# Fitting an antibody to a charged face of Cas2

How does an antibody grip a surface crowded with arginines, with acidic groups and an exposed phenylalanine close by? Charged groups are comfortable in water, so a binder must repay the cost of covering them. This is the problem posed by a helical face of the CRISPR-associated endoribonuclease Cas2 from Methylococcaceae.

Our target: MSHSKTYLICYDIRDPKRLRRVHRVTRDFATQVQFSVFEAALKQAELDELVSQLRDLIDPEVDCIGFYSLTPECQKIQLGKSAALNGLILV

Our starting antibody Fv: VH: QVQLQQSAAELARPGASVKMSCKASGYTFTSYQMHWIKQRPGQGLEWIGYIFPFTGRTEYNQKFRDKTTLTADKSSSTAYMQLSSLTSEDSAVYYCARTDSYIDAFEYWGQGTLVTVSA VL: QAVVTQESALTTSPGETVTLTCRSSTGALTLFNDANWVQEKPDHLFTGLIGGDGERVPGVPARFSGSLIGDKAALTITGAQTEDEAIYFCALRSGVSFVFGGGTKLTVL

Backbone model:
Amino acid sequence: MSHSKTYLICYDIRDPKRLRRVHRVTRDFATQVQFSVFEAALKQAELDELVSQLRDLIDPEVDCIGFYSLTPECQKIQLGKSAALNGLILV
Amino acid sequence: QVQLQQSAAELARPGASVKMSCKASGYTFTSYQMHWIKQRPGQGLEWIGYIFPFTGRTEYNQKFRDKTTLTADKSSSTAYMQLSSLTSEDSAVYYCARTDSYIDAFEYWGQGTLVTVSA
Amino acid sequence: QAVVTQESALTTSPGETVTLTCRSSTGALTLFNDANWVQEKPDHLFTGLIGGDGERVPGVPARFSGSLIGDKAALTITGAQTEDEAIYFCALRSGVSFVFGGGTKLTVL
């Protein structure tokens, strides 16, 4: 049985076309929290596939994507408007 | 050659449920979103939602969220849509259509499944 | 809830350039509410033409192009052919959702 882990995925993509494609690929695996920030519960195979697809889309000289593993006990605080419908929202 | 083969027409009574299928061939089923679209007679198209079979994630048009359930069976490369609590407004042709996340186009369509709801 | 508006019908002639438009009631198109274009031919034969970035689906003739003109999405057919007579739907993406327009019937005489 594969375990899912929770990830925060953040990116800064310098080209509008690459940004749209990175955004569309990411939302098949994750829930949008902010414009370029996603949260996902991913099994290892899903993470590997997402990383592989995103690596093929970015320009590594100017773009960046970070994946940050969150513990179940992490505190989340979010102020203002949020795009998340399926994520945890704290005020 | 990509093909999307949809299940046969359904005749149902108000209040019933129907479940239709869309069998995919000619490509890697799990790598592409499967969308569902409604077309009523003399009307345009209405987007229902999609499933991404690799993860099982779904997204729905708010109008259809309580009406529809999208599932996929990876082993048979088949997507399913269940419609519940049928009314006459659900009488339509329902299409499956494939997109990918890269170009995000409705590239290939199934032939449609006619659902007729009558008392 | 957005309403997507298209011309109900347009007529053109073989060899002419025709432009179909698509507009959202909620305002100008942005990065995340691009237009898709789909062709319907008789007997419910649907074919994708243009993706969300204006990308032409592989195999679609080069005479079809997608663009933005002002606050509208546009499908341009440069040098229309008789086989282009069809109904053309746009779908505007808003977040994860799509809203289809009512379709434009293109007649090529």
């Amino acid at each position: 049985m594969s375990h899912s882990k929770t990830y925060l995925i953040c990116y800064d993509i310098r080209d509008p076309k690459r940004l749209r494609r990175v955004h569309r690929v990411t939302r098949d695996f994750a829930t949008q929290v902010q414009f370029s920030v996603f949260e996902a519960a991913l099994k290892q195979a899903e993470l590997d596939e997402l990383v592989s697809q995103l690596r093929d889309l970015i320009d590594p000289e100017v773009d960046c994507i970070g994946f940050y593993s969150l513990t179940p006990e992490c505190q989340k605080i979010q102020l203002g408007k949020s795009a998340a419908l399926n994520g945890l929202i704290l005020v | 050659q990509v093909q999307l083969q949809q299940s046969a027409a359904e005749l149902a009574r108000p209040g019933a449920s129907v479940k239709m299928s869309c069998k995919a061939s000619g490509y890697t089923f799990t790598s592409y979103q499967m969308h569902w679209i409604k077309q009523r007679p003399g009307q345009g198209l209405e987007w229902i939602g999609y499933i991404f079979p690799f993860t099982g994630r779904t997204e729905y048009n708010q109008k259809f969220r309580d009406k529809t359930t999208l599932t996929a069976d990876k082993s048979s490369s088949t997507a399913y849509m269940q419609l519940s609590s049928l009314t006459s407004e659900d009488s339509a042709v329902y299409y499956c259509a494939r997109t990918d996340s890269y170009i995000d186009a409705f590239e290939y369509w199934g032939q449609g499944t006619l659902v007729t709801v009558s008392a | 809830q957005a309403v997507v508006t298209q011309e109900s019908a347009l007529t053109t002639s073989p060899g002419e350039t025709v432009t179909l438009t698509c507009r959202s009631s909620t305002g100008a198109l942005t990065l995340f509410n691009d237009a898709n274009w789909v062709q319907e031919k008789p007997d419910h034969l649907f074919t994708g033409l243009i993706g969300g970035d204006g990308e032409r689906v592989p195999g679609v003739p080069a005479r079809f192009s997608g663009s933005l003109i002002g606050d509208k999405a546009a499908l341009t057919i440069t040098g229309a052919q008789t086989e282009d007579e069809a109904i053309y739907f746009c779908a505007l993406r808003s977040g994860v959702s799509f809203v289809f327009g009512g379709g434009t019937k293109l007649t090529v005489l």

Numbering runs sequentially along each chain, not by an antibody scheme. Every structure and binding effect here is computed, and none is measured in a laboratory.

## The edges of the site

Heavy-chain R57 lies against target F29 and A30, hydrogen bonding to the A30 backbone and T31, while light-chain F32 touches target F35. Can heavy-chain R57A + light-chain F32T be regarded as beneficial?

No, the pair is predicted to be detrimental. Neither new residue keeps a steady contact, probably because both are too short.

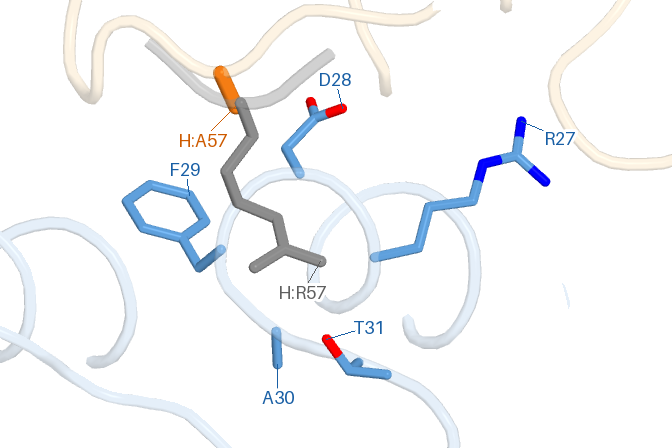
Heavy-chain R57A, with the old side chain gray, the new one orange and target R27 to T31 blue. Throughout, dashed lines are the polar contacts of just the one model drawn; some don't hold up in repeat predictions, and the text doesn't count them.

Heavy-chain T55 hydrogen bonds to the target's D28 backbone and rests against its F29 and E46. Light-chain L31 touches target R20, which light-chain D34 only grazes. Does heavy-chain T55S + light-chain L31F + light-chain D34E compromise binding?

Yes, predicted binding is compromised. Light-chain E34 gains a salt bridge to target R27 and contact with I89, but light-chain F31 comes away and heavy-chain S55 hardly reaches the target. These losses, with others elsewhere, seem to outweigh the gain.

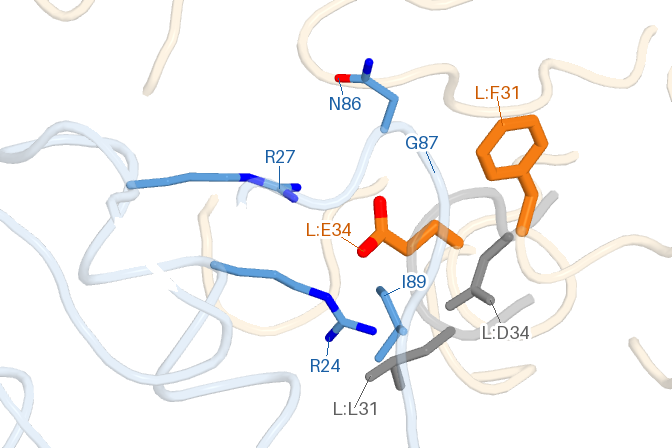
Light-chain L31F + D34E near target R24, R27 and I89, with the old binder overlaid on the new pose.

Return to heavy-chain R57, beside target F29 to T31, and light-chain L31, on target R20. After heavy-chain R57K + light-chain L31S, does binding go down?

No, it is predicted to stay level. The serine only brushes target R20, but the lysine hydrogen bonds to the backbone of target R27 and A30, apparently standing in for arginine. We keep the starting design.

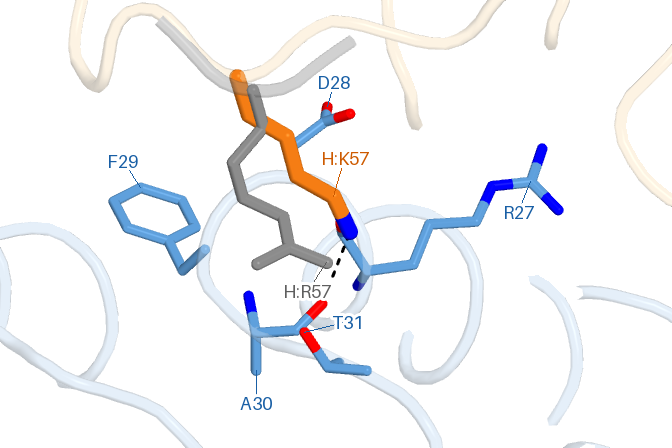
Heavy-chain R57K beside target R27 to T31.

## Around the target's arginine-rich helix

Heavy-chain Q33 hydrogen bonds to target D28, and light-chain E55 forms salt bridges with target K17 and R21. If we made heavy-chain Q33R + light-chain E55D, would binding suffer?

No, it is expected to hold steady. The aspartate preserves those bridges. The arginine pairs with target D28 but also approaches target R27, so attraction and repulsion may cancel. Neither mutation is adopted here.

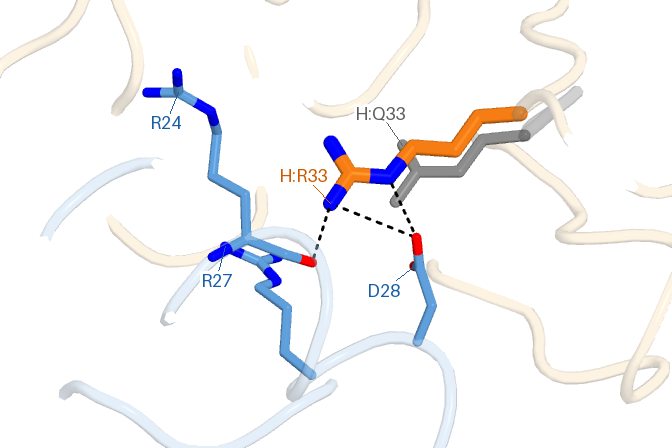
Heavy-chain Q33R with target R24, R27 and D28.

Take heavy-chain Q33 again, bonded to target D28, and heavy-chain D104, which touches target R24 without a salt bridge. Can heavy-chain Q33E + D104E be counted as beneficial?

Yes, the prediction improves, giving the best design so far. Heavy-chain E104 forms salt bridges with target R24 and R27, and heavy-chain Y50 gains a hydrogen bond to target D28. The longer acid's reach plausibly outweighs the like charge that heavy-chain E33 puts beside target D28, though the two effects cannot be separated.

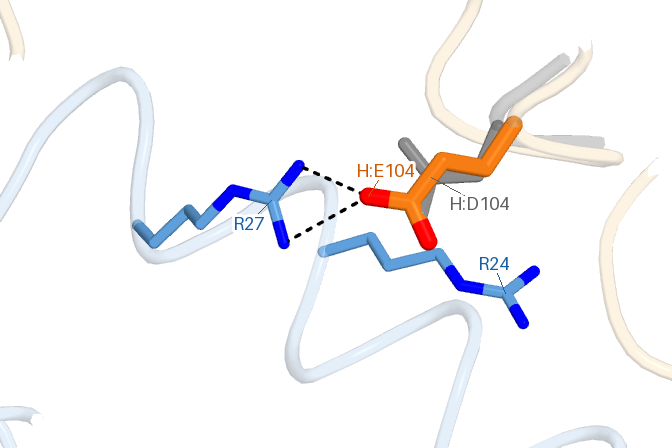
Heavy-chain D104E with target R24 and R27.

Heavy-chain F52 covers target D28 and F29. Heavy-chain S101 sits against target R24 and V25 and hydrogen bonds to D28, while heavy-chain I103 skims target R21 and R24. Does heavy-chain F52W + S101T + I103L compromise binding?

Yes, severely, in the prediction. The antibody can no longer be placed reliably, so there are no contacts to interpret. Added bulk around target D28 is one possible cause.

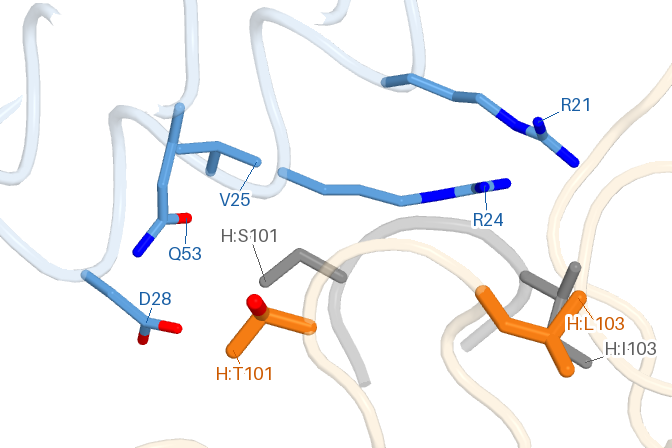
Heavy-chain S101T + I103L near target R21, R24, V25 and D28.

Light-chain F32 now leans on target L19 and R20, and light-chain G95 has no lasting contact. After light-chain F32Y + G95K, does binding go down?

Yes, computed binding falls. The tyrosine keeps target R20 but loses L19. The lysine finds no partner, and its charge may be unwelcome near so basic a surface.

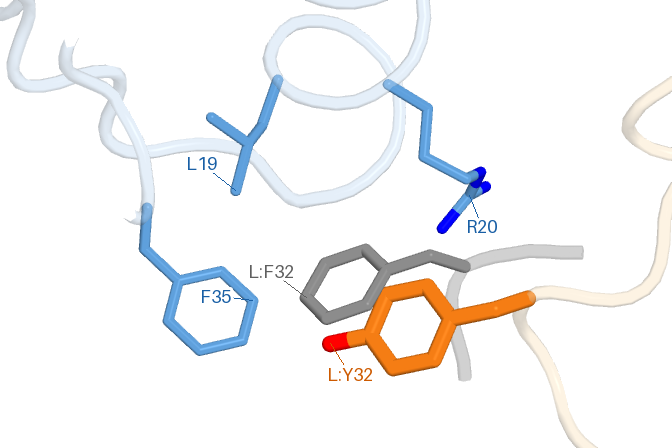
Light-chain F32Y with target L19, R20 and F35.

Heavy-chain F54 lies across target F29, A45, E46 and E49. Heavy-chain Y102 meets target R24 and L57, and light-chain F32 meets target L19 and R20. Would binding suffer with heavy-chain F54E + heavy-chain Y102L + light-chain F32P?

Yes, it is predicted to suffer greatly, and no trustworthy arrangement emerges. An acid facing target E46 and E49 is a reasonable suspect, but three aromatic rings disappear at once.

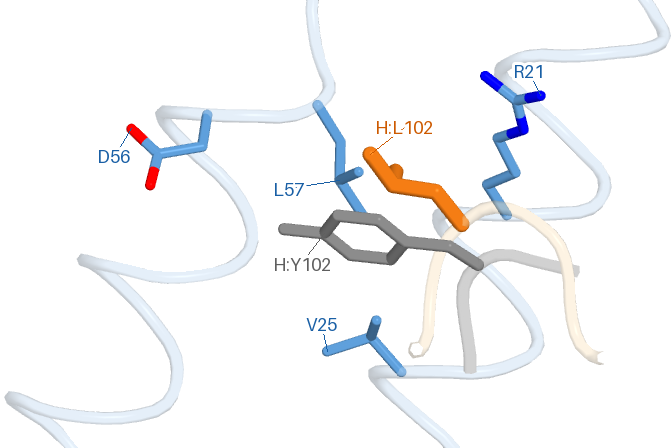
Heavy-chain Y102L near target R21, V25 and L57.

## The target's backbone and the CDR3 loops

Heavy-chain R57 still hydrogen bonds to target A30 and T31, while light-chain V96 makes no steady contact. Can heavy-chain R57K + light-chain V96D be regarded as beneficial?

Yes, it is predicted to help, and both mutations carry forward. The lysine bonds to the backbone of target R27 and A30 and touches D28, while the aspartate has no steady partner. Since this lysine earlier appeared in a level design, contacts do not explain the gain. Long-range attraction between the new acid and the basic target may contribute.

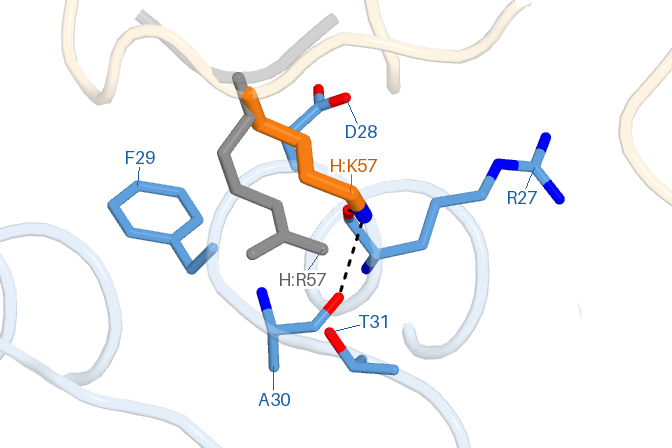
Heavy-chain R57K with target R27, D28 and A30.

Heavy-chain Y102 touches target R21 and L57, hydrogen bonding to R21 and, through its own backbone, to R24. Heavy-chain I103 grazes those arginines. Does heavy-chain Y102A + I103R compromise binding?

No, its prediction matches the best design so far, which we retain. The new arginine scarcely reaches the target. Alanine loses the bond to target R21 but keeps the other contacts, suggesting that the ring is dispensable.

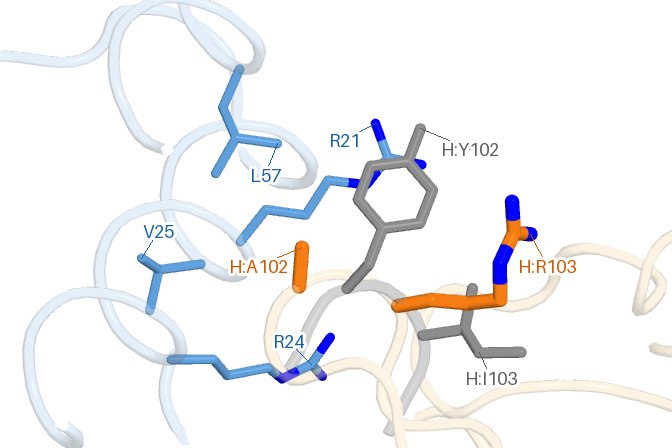
Heavy-chain Y102A + I103R with target R21, R24 and L57.

Heavy-chain E33 rests against target D28, and heavy-chain K57 bonds to the target backbone nearby. After heavy-chain E33D + K57L, does binding go down?

Yes, modelled binding drops. Leucine touches target D28, F29 and A30, but its side chain cannot hydrogen bond. Aspartate loses the close fit against target D28 while keeping the like charge. Either change could be responsible.

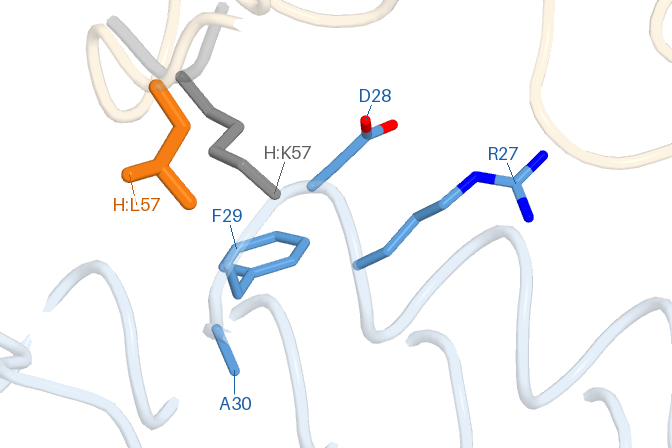
Heavy-chain K57L beside target R27 to A30.

## The target's F29 patch and the light-chain charges

Heavy-chain E33 adjoins target D28, heavy-chain F54 covers target F29, E46 and E49, and light-chain R93 sits near the like-charged target R27. Would binding suffer with heavy-chain E33N + heavy-chain F54T + light-chain R93E?

Yes, the predicted loss is large. The asparagine hydrogen bonds to target D28 and the glutamate pairs with target R24 and R27. However, threonine hardly reaches the patch, and light-chain E55 loses its bridge to target R21. The new polar contacts apparently cannot repay those losses.

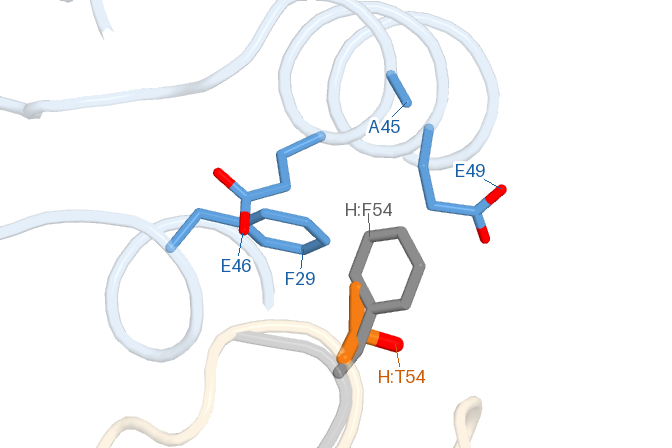
Heavy-chain F54T facing target F29, E46 and E49.

Heavy-chain F52 and T55 both touch target F29, and the threonine also bonds to the target's D28 backbone. Can heavy-chain F52M + T55R be considered beneficial?

No, it is computed to be highly detrimental. Methionine still contacts target D28 and F29, but arginine loses the backbone bond and the antibody shifts. The threonine's niche probably cannot hold so long a side chain.

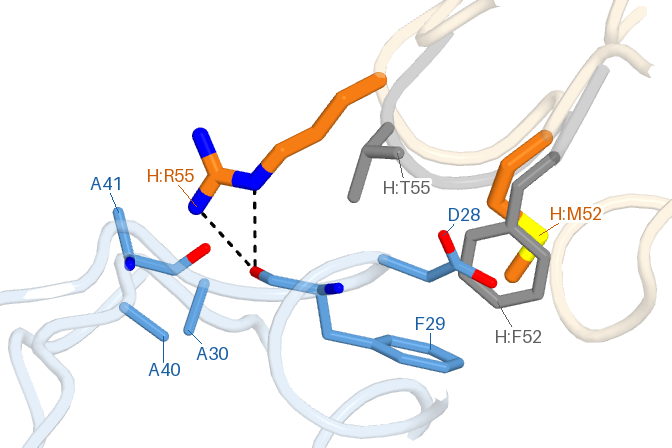
Heavy-chain F52M + T55R near target D28, F29 and A30, with the old binder overlaid on the new pose.

Consider again heavy-chain E33, against target D28, and heavy-chain F54, over target F29, E46 and E49. Does heavy-chain E33D + F54I compromise binding?

Yes, the prediction worsens. Isoleucine keeps the same partners, while aspartate again offers target D28 a like charge without a close fit. Both designs containing E33D lose ground, which casts suspicion on it, although isoleucine's shape may also matter.

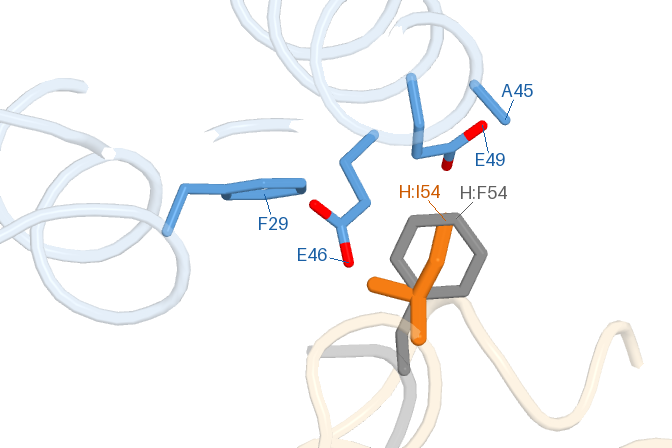
Heavy-chain F54I facing target F29, E46 and E49.

Light-chain E55 pairs with target K17 and R21, and light-chain R93 remains near target R27. After light-chain E55Y + R93D, does binding go down?

Yes, predicted binding falls sharply. Light-chain D93 pairs with target R24, but the tyrosine makes no steady contact, and target R27 trades heavy-chain E104 for light-chain D96. The established salt bridges seem more valuable than their replacements.

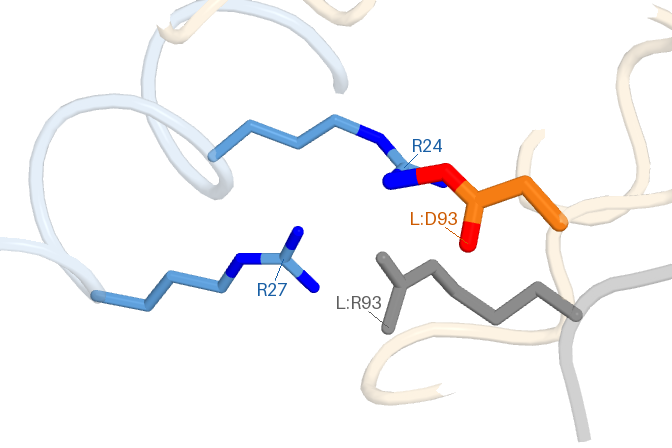
Light-chain R93D with target R24 and R27.

Heavy-chain F54 covers the target's F29 patch, heavy-chain Y102 touches target R21 and L57, and light-chain E55 bridges target K17 and R21. Would binding suffer with heavy-chain F54L + heavy-chain Y102A + light-chain E55D?

No, it is predicted to improve, making this the best design so far. All three smaller residues keep those partners. Heavy-chain S31 gains a hydrogen bond to target E49 and heavy-chain Y50 settles against target D28, though heavy-chain K57 releases target A30. A closer overall fit is plausible, but no single mutation can take the credit.

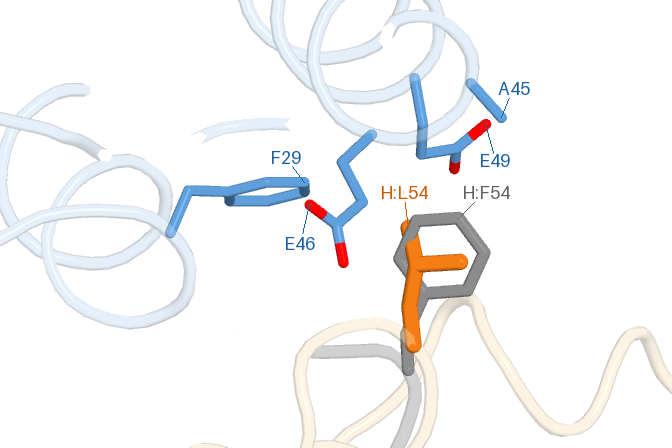
Heavy-chain F54L facing target F29, E46 and E49.

## The hydroxyls around target D28

Heavy-chain T55 hydrogen bonds to the target's D28 backbone, and heavy-chain A102 nestles against target R21 and L57. Can heavy-chain T55V + A102P be regarded as beneficial?

No, it is predicted to be detrimental, even though proline adds contact with target V25. Valine still touches target F29 and E46 but loses the hydrogen bond, and light-chain D53 loses its bridge to target R21. The missing hydroxyl is a likely contributor.

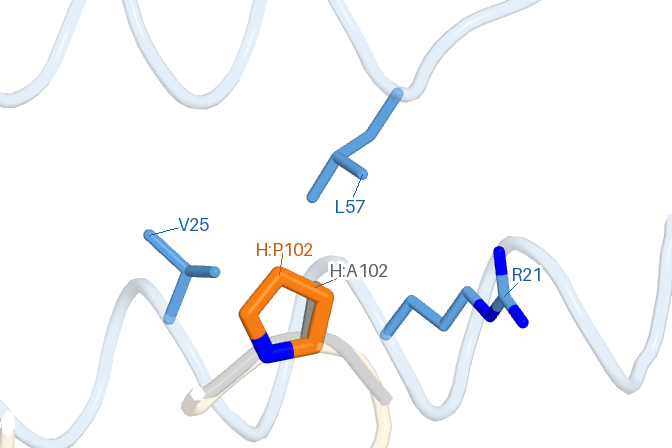
Heavy-chain A102P with target R21, V25 and L57.

Heavy-chain Y50 and S101 both hydrogen bond to target D28, and light-chain F32 lies on target R20. Does heavy-chain Y50F + heavy-chain S101G + light-chain F32V compromise binding?

Yes, computed binding weakens. The bonds to target D28 vanish with the hydroxyls, and valine loses touch with target R20. Leaving a covered carboxylate short of donors is probably part of the cost.

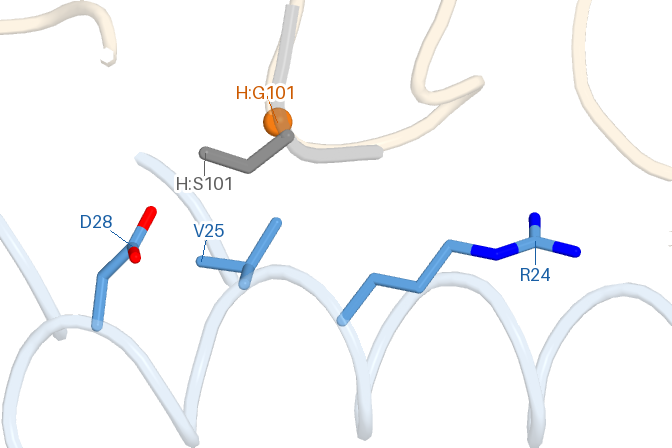
Heavy-chain S101G with target R24, V25 and D28.

## The whole interface

The best design overall carries heavy-chain Q33E + F54L + R57K + Y102A + D104E and light-chain E55D + V96D. It is predicted to bind far better than the starting antibody, with a confidently modelled interface.

Its sequence: VH: QVQLQQSAAELARPGASVKMSCKASGYTFTSYEMHWIKQRPGQGLEWIGYIFPLTGKTEYNQKFRDKTTLTADKSSSTAYMQLSSLTSEDSAVYYCARTDSAIEAFEYWGQGTLVTVSA VL: QAVVTQESALTTSPGETVTLTCRSSTGALTLFNDANWVQEKPDHLFTGLIGGDGDRVPGVPARFSGSLIGDKAALTITGAQTEDEAIYFCALRSGDSFVFGGGTKLTVL

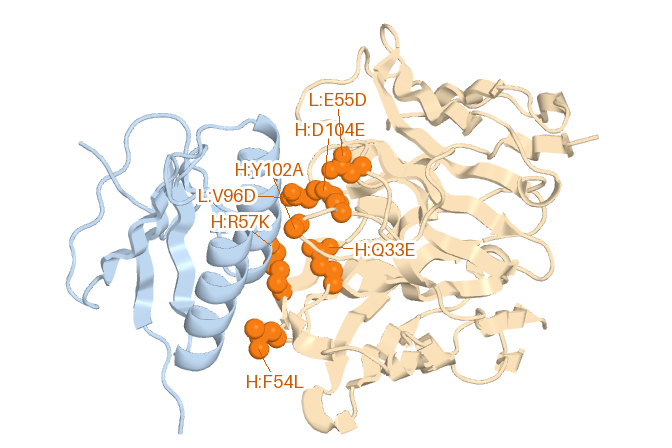
The final complex, with the target pale blue, the binder pale orange and side chains that differ from the start as orange spheres.

So what does this target want? Mutations always come in groups here, so each preference is an inference. Along the basic helix, the predictions favor well-placed acids: heavy-chain E104 for target R24 and R27, light-chain D53 for target R20, R21 and R24, and either acid at light-chain 55 for target K17 and R21.

Around target D28, they favor hydroxyls at heavy-chain Y50, T55 and S101, with lysine or arginine at heavy-chain 57 to reach the target backbone. They also favor nonpolar cover, with heavy-chain F52 and a leucine or phenylalanine at heavy-chain 54 over target F29, and light-chain F32 against target R20. Alanine suffices at heavy-chain 102.

The predictions argue against removing those hydroxyls, crowding them, shortening heavy-chain 33 or making heavy-chain 54 polar. They also discourage gaining a new salt bridge at the expense of the contacts already holding the interface together.